# A minibinder against acylphosphatase

A loop phenylalanine stood out in this site on the target, acylphosphatase, offering an aromatic ring for binder side chains to gather around. Beside it ran a helix carrying both hydrophobic and charged residues.

Target sequence: MPRLHLRIRGHVQGVFFRVSAVEQALDLRLTGWVRNRNDGSIEIVAEGPEDSLAALRAWCEHGPPGADVQGIEESEDAPTGKFEDFTVRSNV

Starting binder, 86 residues: NNYFKGVNKKYSKEELRKEVKKFFKDFPSLSEKEQEFSIYRILLILYYNGELSEFLAEARKFAVKDQNKEALKIVKKVEKIVKALQ

Backbone model:
């Protein structure tokens, strides 16, 4: 199953980015998780069809209203897991 | 497959009241996972329509005043999630 691992930088915390990401992922039928990181970024791991992952990636370029996305890093070495839903995880 | 239907719509105050009333009415019949998503949905609707602060300030007060223990339990779950999202 294809997967996506993103680190999103900018003014992205405190603007409901995480909950909005859950909404987007579930609408796209993706599984995985989203969390805040202590460096001010947001981290997303998503699994599902390639077209749905591309749509989530595209949405992350602007995020919800009030967000100011200034950069996205994509990683290919994220842990592989089988997810049953899409959730907000504890901050790190 | 539209768990979050309507979150990006602009709502009148009357429409928001209807959404909030429906949220409280439907909440007890949902599974725990569905309850979490229901909370996310109502928070996004209220936030995008500029009414989240008023909702948080008033909902607990009305539940306590009406001695509505079920509504108070729901408000407490909402408040816990809001705190976790800050």

All structures were computed rather than measured, as was each verdict on whether a change helped, hurt or preserved binding. Every design was made from, and compared with, the best one so far, called the working design.

## The binder's N-terminal loop and helix 2

In our computational screen, V7T was predicted to leave binding about unchanged. Binder Val7 had rested against target Glu23, and the similarly sized threonine hydrogen-bonded to that residue instead. The exchange seemed an even one, and Val7 stayed.

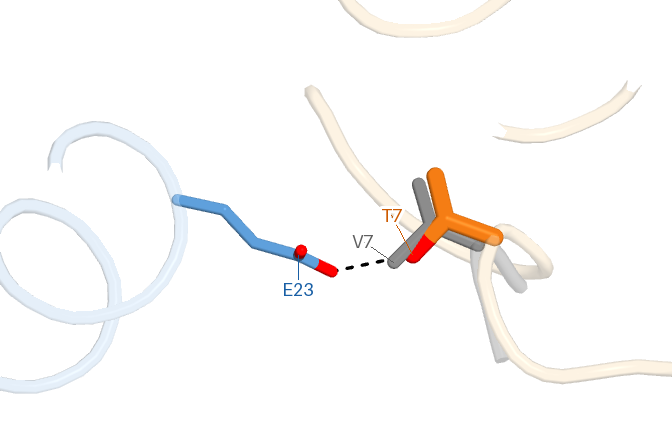
V7T beside target Glu23, with the old side chain gray, the new one orange and the target blue. Only one of the repeated predictions is pictured each time, with dashes for its possible hydrogen bonds; a bond that most other predictions lack is treated as absent in the text.

In this binder, F37W did not appreciably alter predicted binding. Either ring on helix 2 lay against target Leu26, so the larger indole apparently added nothing useful. The change was not kept.

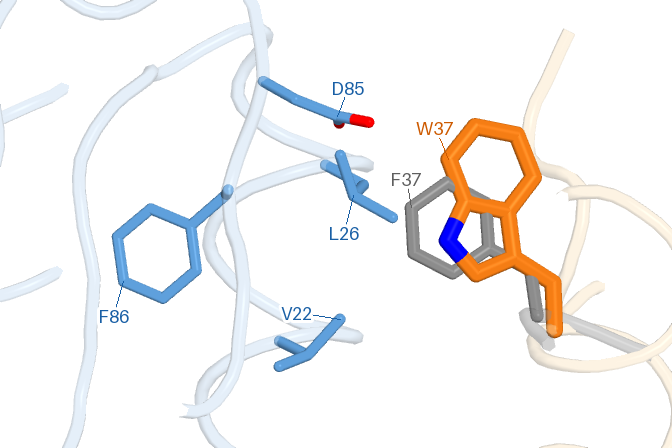
F37W with target Val22, Leu26, Asp85 and Phe86.

As modelled, K33Y+L44N was a loss for binding. Binder Lys33 had formed a salt bridge with target Asp85, and binder Leu44 had touched target Phe16, Val19 and Glu23. The variant could not be placed reliably on the target. Removing the charge or putting an amide on a hydrophobic patch could each have been responsible, and both changes were dropped.

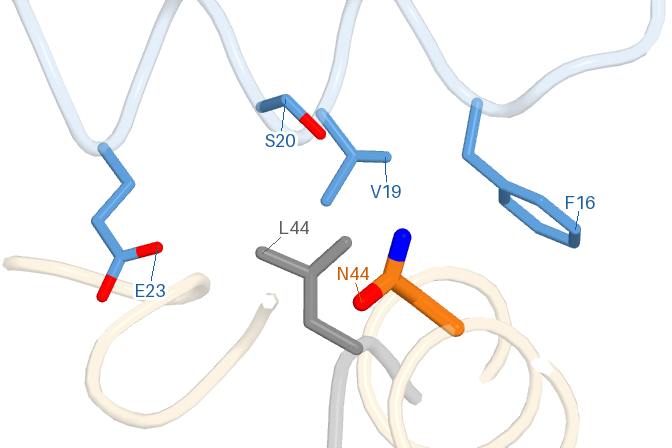
L44N with target Phe16, Val19, Ser20 and Glu23.

## Around target Arg18 and Ser20, and the supporting scaffold

Upon Y11R+A84E, the complex was predicted to form more readily. Binder position 11 had no stable target contact before or after. On helix 4, Ala84 had only grazed target Arg18, whereas Glu84 hydrogen-bonded to it through the binder's backbone.

Elsewhere, binder Tyr47 reached target Val15, binder Leu85 reached target Val88, and binder Gln86 gained a main-chain hydrogen bond with target Gly14. Binder Phe4 left target Val22, and binder Leu43 and Leu44 left target Phe16. This suggested a small resettling of the binder, for which neither change could be credited alone. Both entered the working design.

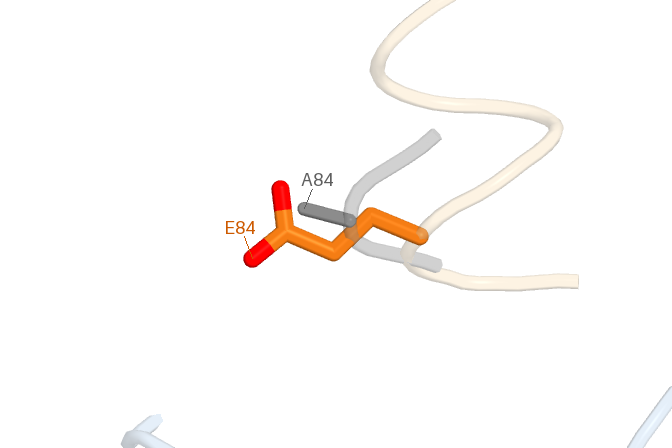
A84E, with no target residue near enough to be drawn.

The Y48V design was compared with the working design, and its predicted binding was far worse. On helix 2, binder Tyr48 had hydrogen-bonded to target Ser20 and leaned on target Pro65. Valine has neither the hydroxyl nor the reach, which may explain why no dependable complex emerged. Tyr48 was retained.

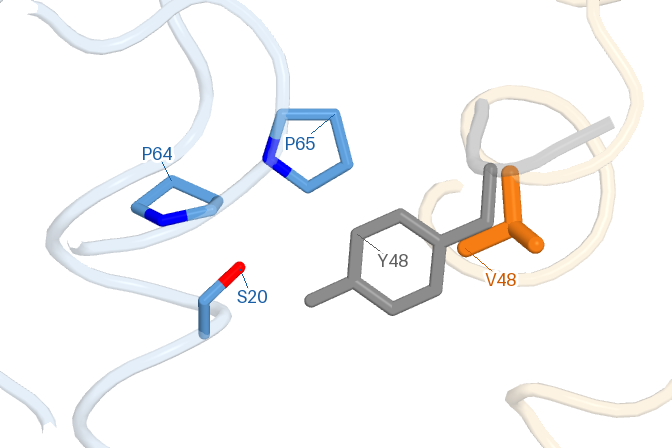
Y48V with target Ser20, Pro64 and Pro65.

By the calculations, F55A appeared to boost binding. Neither residue at this position on binder helix 3 touched the target consistently, so the contacts did not explain the gain. Removing a bulky ring may have let the helices settle differently. Ala55 was carried forward.

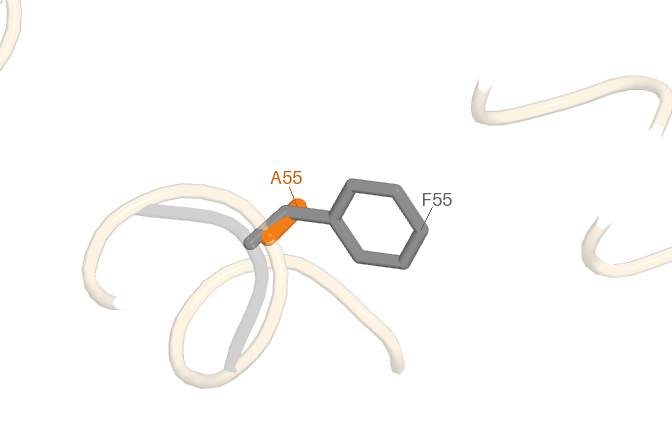
F55A, with no target residue within drawing range.

Our screen predicted that Y3F would leave binding much as it was. Binder position 3 made no lasting target contact with or without its hydroxyl, and binder Gln86 lost its packing against target Gly14 at no evident cost. The working design stayed as it was.

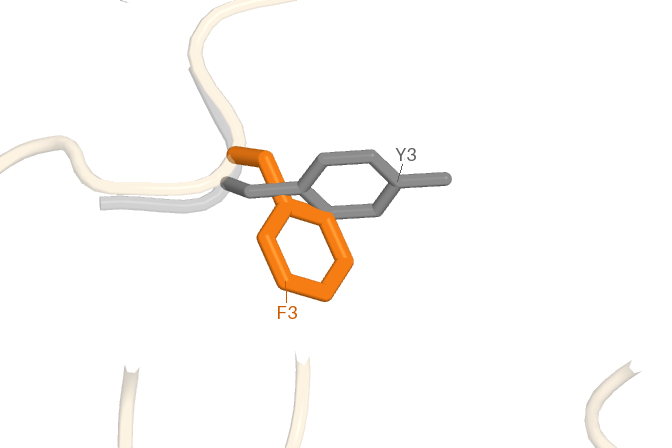
Y3F, with no target residue close enough to show.

In this binder, L85E reduced predicted binding. Binder Leu85 had nestled against target Arg18, Val19 and Val88. Glutamate made a salt bridge with target Arg18, touched target Phe16, Arg18 and Val19, and hydrogen-bonded to the target backbone at Gly14 and Phe16. However, it no longer reached Val88, and binder Gln86 lost its hold on target Gly14 and Phe16. Those losses, with the cost of stripping water from a carboxylate, probably outweighed the new bonds. Leu85 stayed.

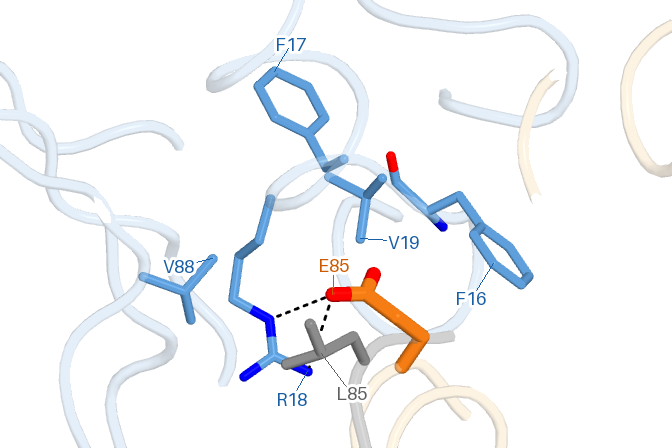
L85E with target Phe16, Phe17, Arg18, Val19 and Val88.

As modelled, F4S+E84P was a heavy loss for binding. Binder Phe4 had covered target Glu23 and Leu26, and the backbone of binder Glu84 had bonded to target Arg18. The variant's placement was uncertain. Proline may have distorted the end of helix 4, but its effect could not be separated from that of serine. Neither was kept.

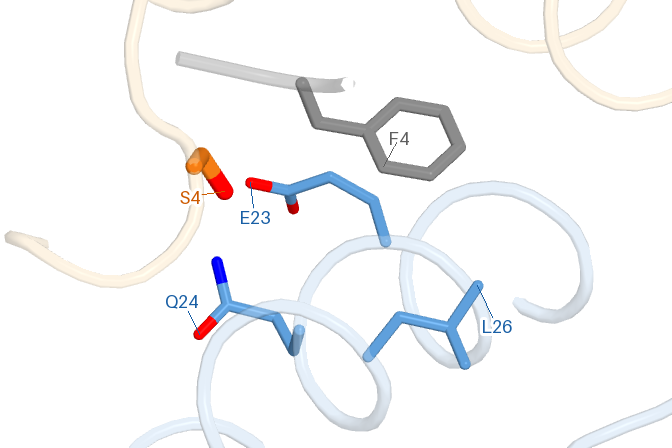
F4S laid onto the earlier design's pose, with target Glu23, Gln24 and Leu26.

## Around the target's Phe16 loop

Upon Q86M, the complex was expected to form much less readily. Gln86, the binder's last residue, had touched target Gly14 and Phe16 and used its backbone to hydrogen-bond with target Gly14 and Arg18. Methionine kept only the Phe16 contact, while binder Leu43 regained that ring. The glutamine side chain may have helped position the terminal backbone, and it was retained.

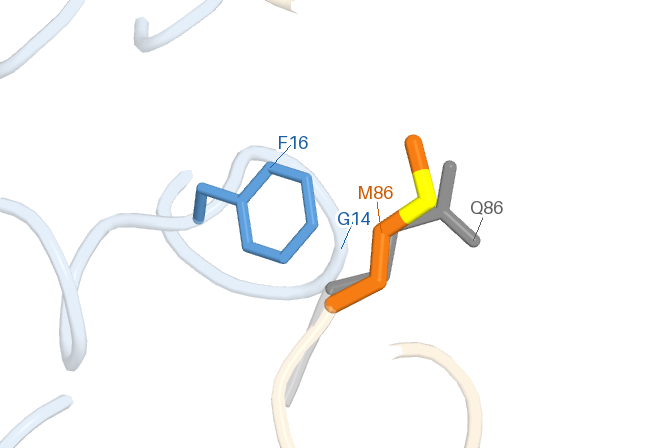
Q86M with target Gly14 and Phe16.

Set against the working design, L85Q was predicted to bind far worse. The contacts of binder Leu85 with target Arg18, Val19 and Val88 gave way to no trustworthy arrangement, and the change was discarded. Together with L85E, this suggested that the two target valines were better served by a hydrophobic partner, with glutamate partly compensating through a salt bridge that glutamine cannot form.

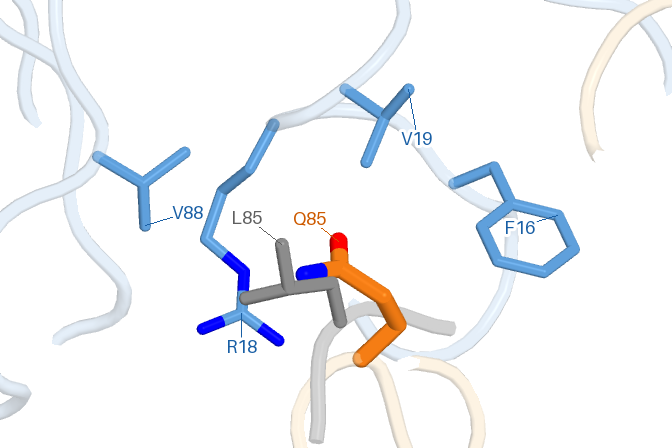
L85Q with target Phe16, Arg18, Val19 and Val88.

By the calculations, L52F appeared to compromise binding severely. Both side chains reached target Phe16 from binder helix 3, but binder Tyr48 lost its hydrogen bond to target Ser20. That alone need not explain so large a drop; the rigid ring may also have crowded its neighbours. Leu52 stayed.

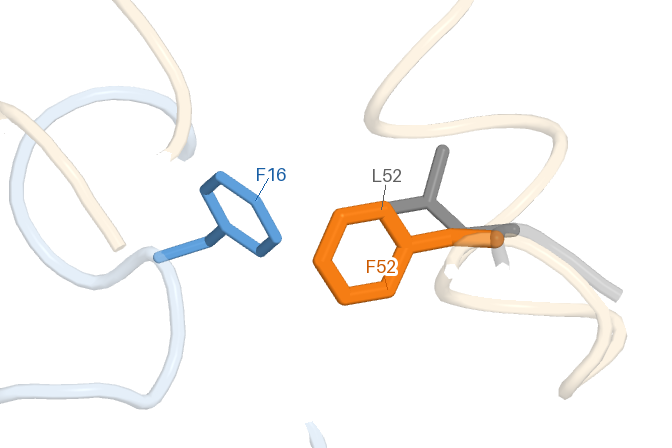
L52F beside target Phe16.

In our screen, V82I was predicted to make little difference to binding. Valine and isoleucine on binder helix 4 both met target Phe16, so the extra carbon seemed tolerated but unhelpful. It was not adopted.

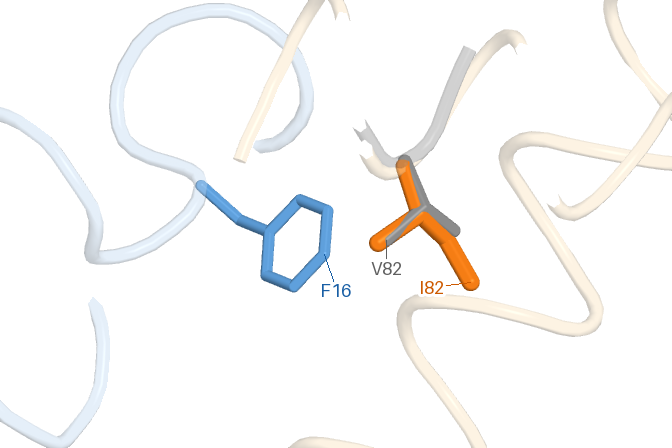
V82I beside target Phe16.

In this binder, Y47R+L85E left predicted binding about level. Binder Tyr47 had touched target Val15 and Phe16 and bonded to the backbone of target Pro65. Arginine kept the latter two interactions and hydrogen-bonded to the Val15 backbone. Binder Glu85 again traded target Val88 for Phe16 and a salt bridge with target Arg18.

Binder Phe37 gained target Val22, and binder Leu43 gained target Phe16 as binder Val82 lost it. Binder Tyr48 let go of target Ser20 and Pro65, so those contacts were dispensable in this setting. Since L85E alone had been worse, Arg47 apparently offset its cost, perhaps by balancing the charge. The pair was not carried forward.

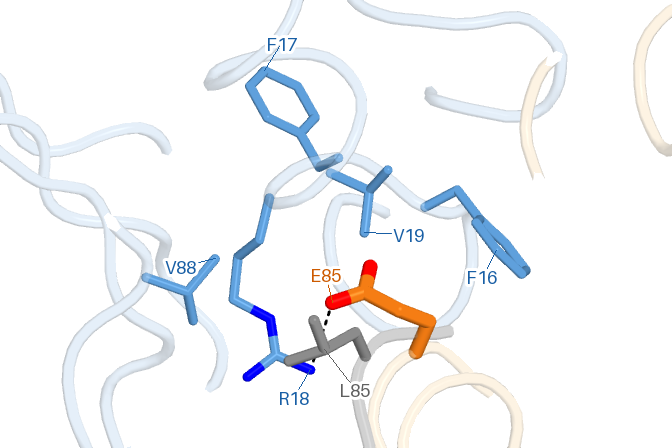
L85E in the paired design, with target Phe16, Phe17, Arg18, Val19 and Val88.

## The target's helical face and its surroundings

As modelled, Y40L+L44D was a major loss for binding. Binder Tyr40 had lain across target Val19 and Val22, and binder Leu44 against target Val19, Ser20 and Glu23. No reliable placement was found. Aspartate would bring a negative charge near Glu23, and leucine would cover less surface than tyrosine, so either could have hurt. Both were dropped.

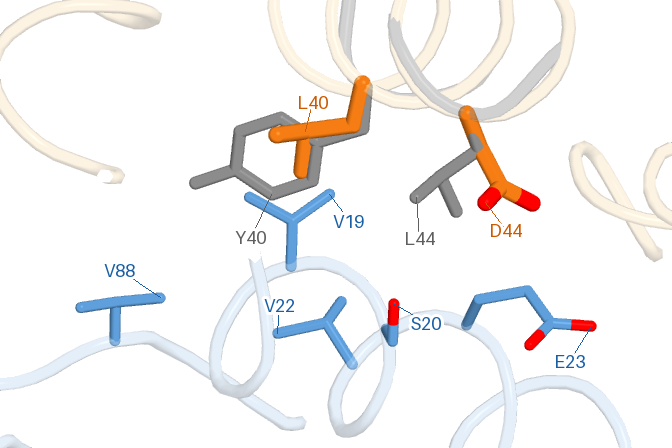
Y40L+L44D laid onto the earlier design's pose, with target Val19, Ser20, Val22, Glu23 and Val88.

Upon F4E, the complex was predicted to form more readily. Binder Phe4 had rested on target Glu23 and Leu26, while glutamate made no persistent contact. Binder Arg41 now formed a salt bridge with target Glu23, binder Leu43 met target Phe16, and binder Tyr47 packed against target Pro65. In exchange, binder Leu85 stopped packing against target Arg18, and binder Gln86 left target Gly14.

Removing the ring plausibly freed Glu23 for a charged partner. The result also made the loss of Phe4 a less likely explanation for F4S+E84P. Glu4 joined the working design.

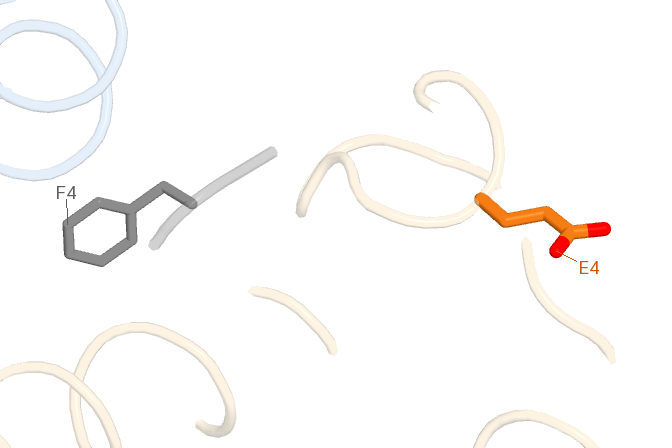
F4E, with the old binder laid onto the new pose and no target residue near enough to draw.

The L43F+L52R design was compared with the working design, and its computed binding was far worse. Both binder leucines had touched target Phe16, and the variant could not be positioned with confidence. Added bulk or charge beside that ring was a plausible cause, in line with L52F, though neither change was isolated. Both leucines stayed.

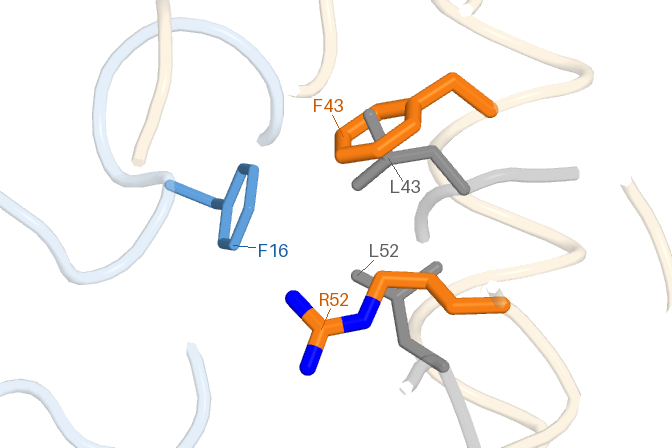
L43F+L52R beside target Phe16.

By the calculations, Y3F+E36Q appeared to boost binding. Neither binder position held a stable target contact before or after, but binder Leu85 regained packing and a backbone hydrogen bond with target Arg18, so the effect was presumably indirect. Y3F had been neutral in an earlier background, which pointed toward E36Q or the combination without settling the matter. Both were kept.

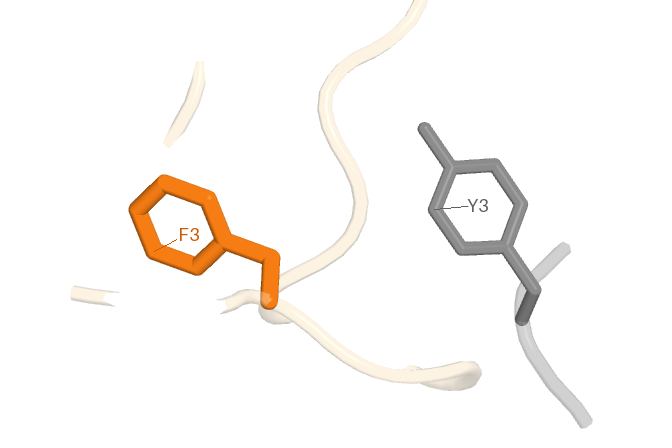
Y3F, with the old binder laid onto the new pose and no target residue close enough to show.

## The whole interface

The best design carried Y3F+F4E+Y11R+E36Q+F55A+A84E. It was predicted to bind far better than the starting binder, with a confidently modelled interface.

Final sequence: NNFEKGVNKKRSKEELRKEVKKFFKDFPSLSEKEQQFSIYRILLILYYNGELSEALAEARKFAVKDQNKEALKIVKKVEKIVKELQ

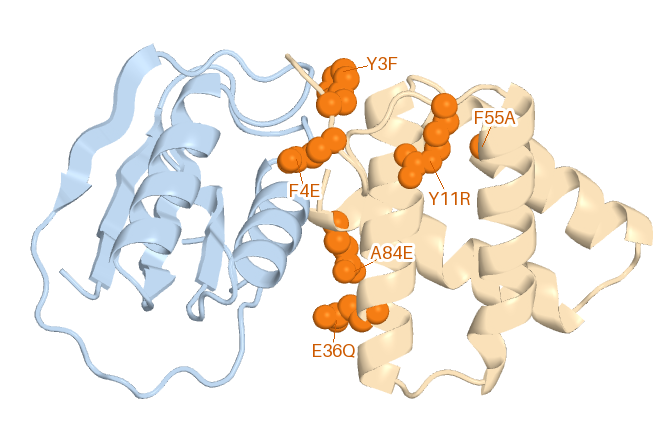
The final complex, with the target pale blue, the binder pale orange and side chains that differ from the start as orange spheres.

The predictions favored surrounding target Phe16 with moderately sized aliphatic side chains, namely binder Leu43, Leu52 and valine or isoleucine at 82, alongside Tyr47. Along the target helix, they favored an aromatic at binder 37 against target Leu26, and binder Tyr40, Leu44 and Leu85 around target Val19. Polar contacts framed this core: binder Tyr48 reached target Ser20, binder Arg41 and Lys33 paired with target Glu23 and Asp85 respectively, and the backbone of binder residues 84 to 86 held target Arg18.

The predicted gains came from changes at the rim or away from the target, with the core side chains left in place. The predictions argued against extra bulk at binder 52, a short side chain at 48, methionine in place of Gln86 and an uncompensated polar residue at 85. On the weaker evidence of paired changes, they also favored keeping polar residues out of binder 44 and proline out of 84.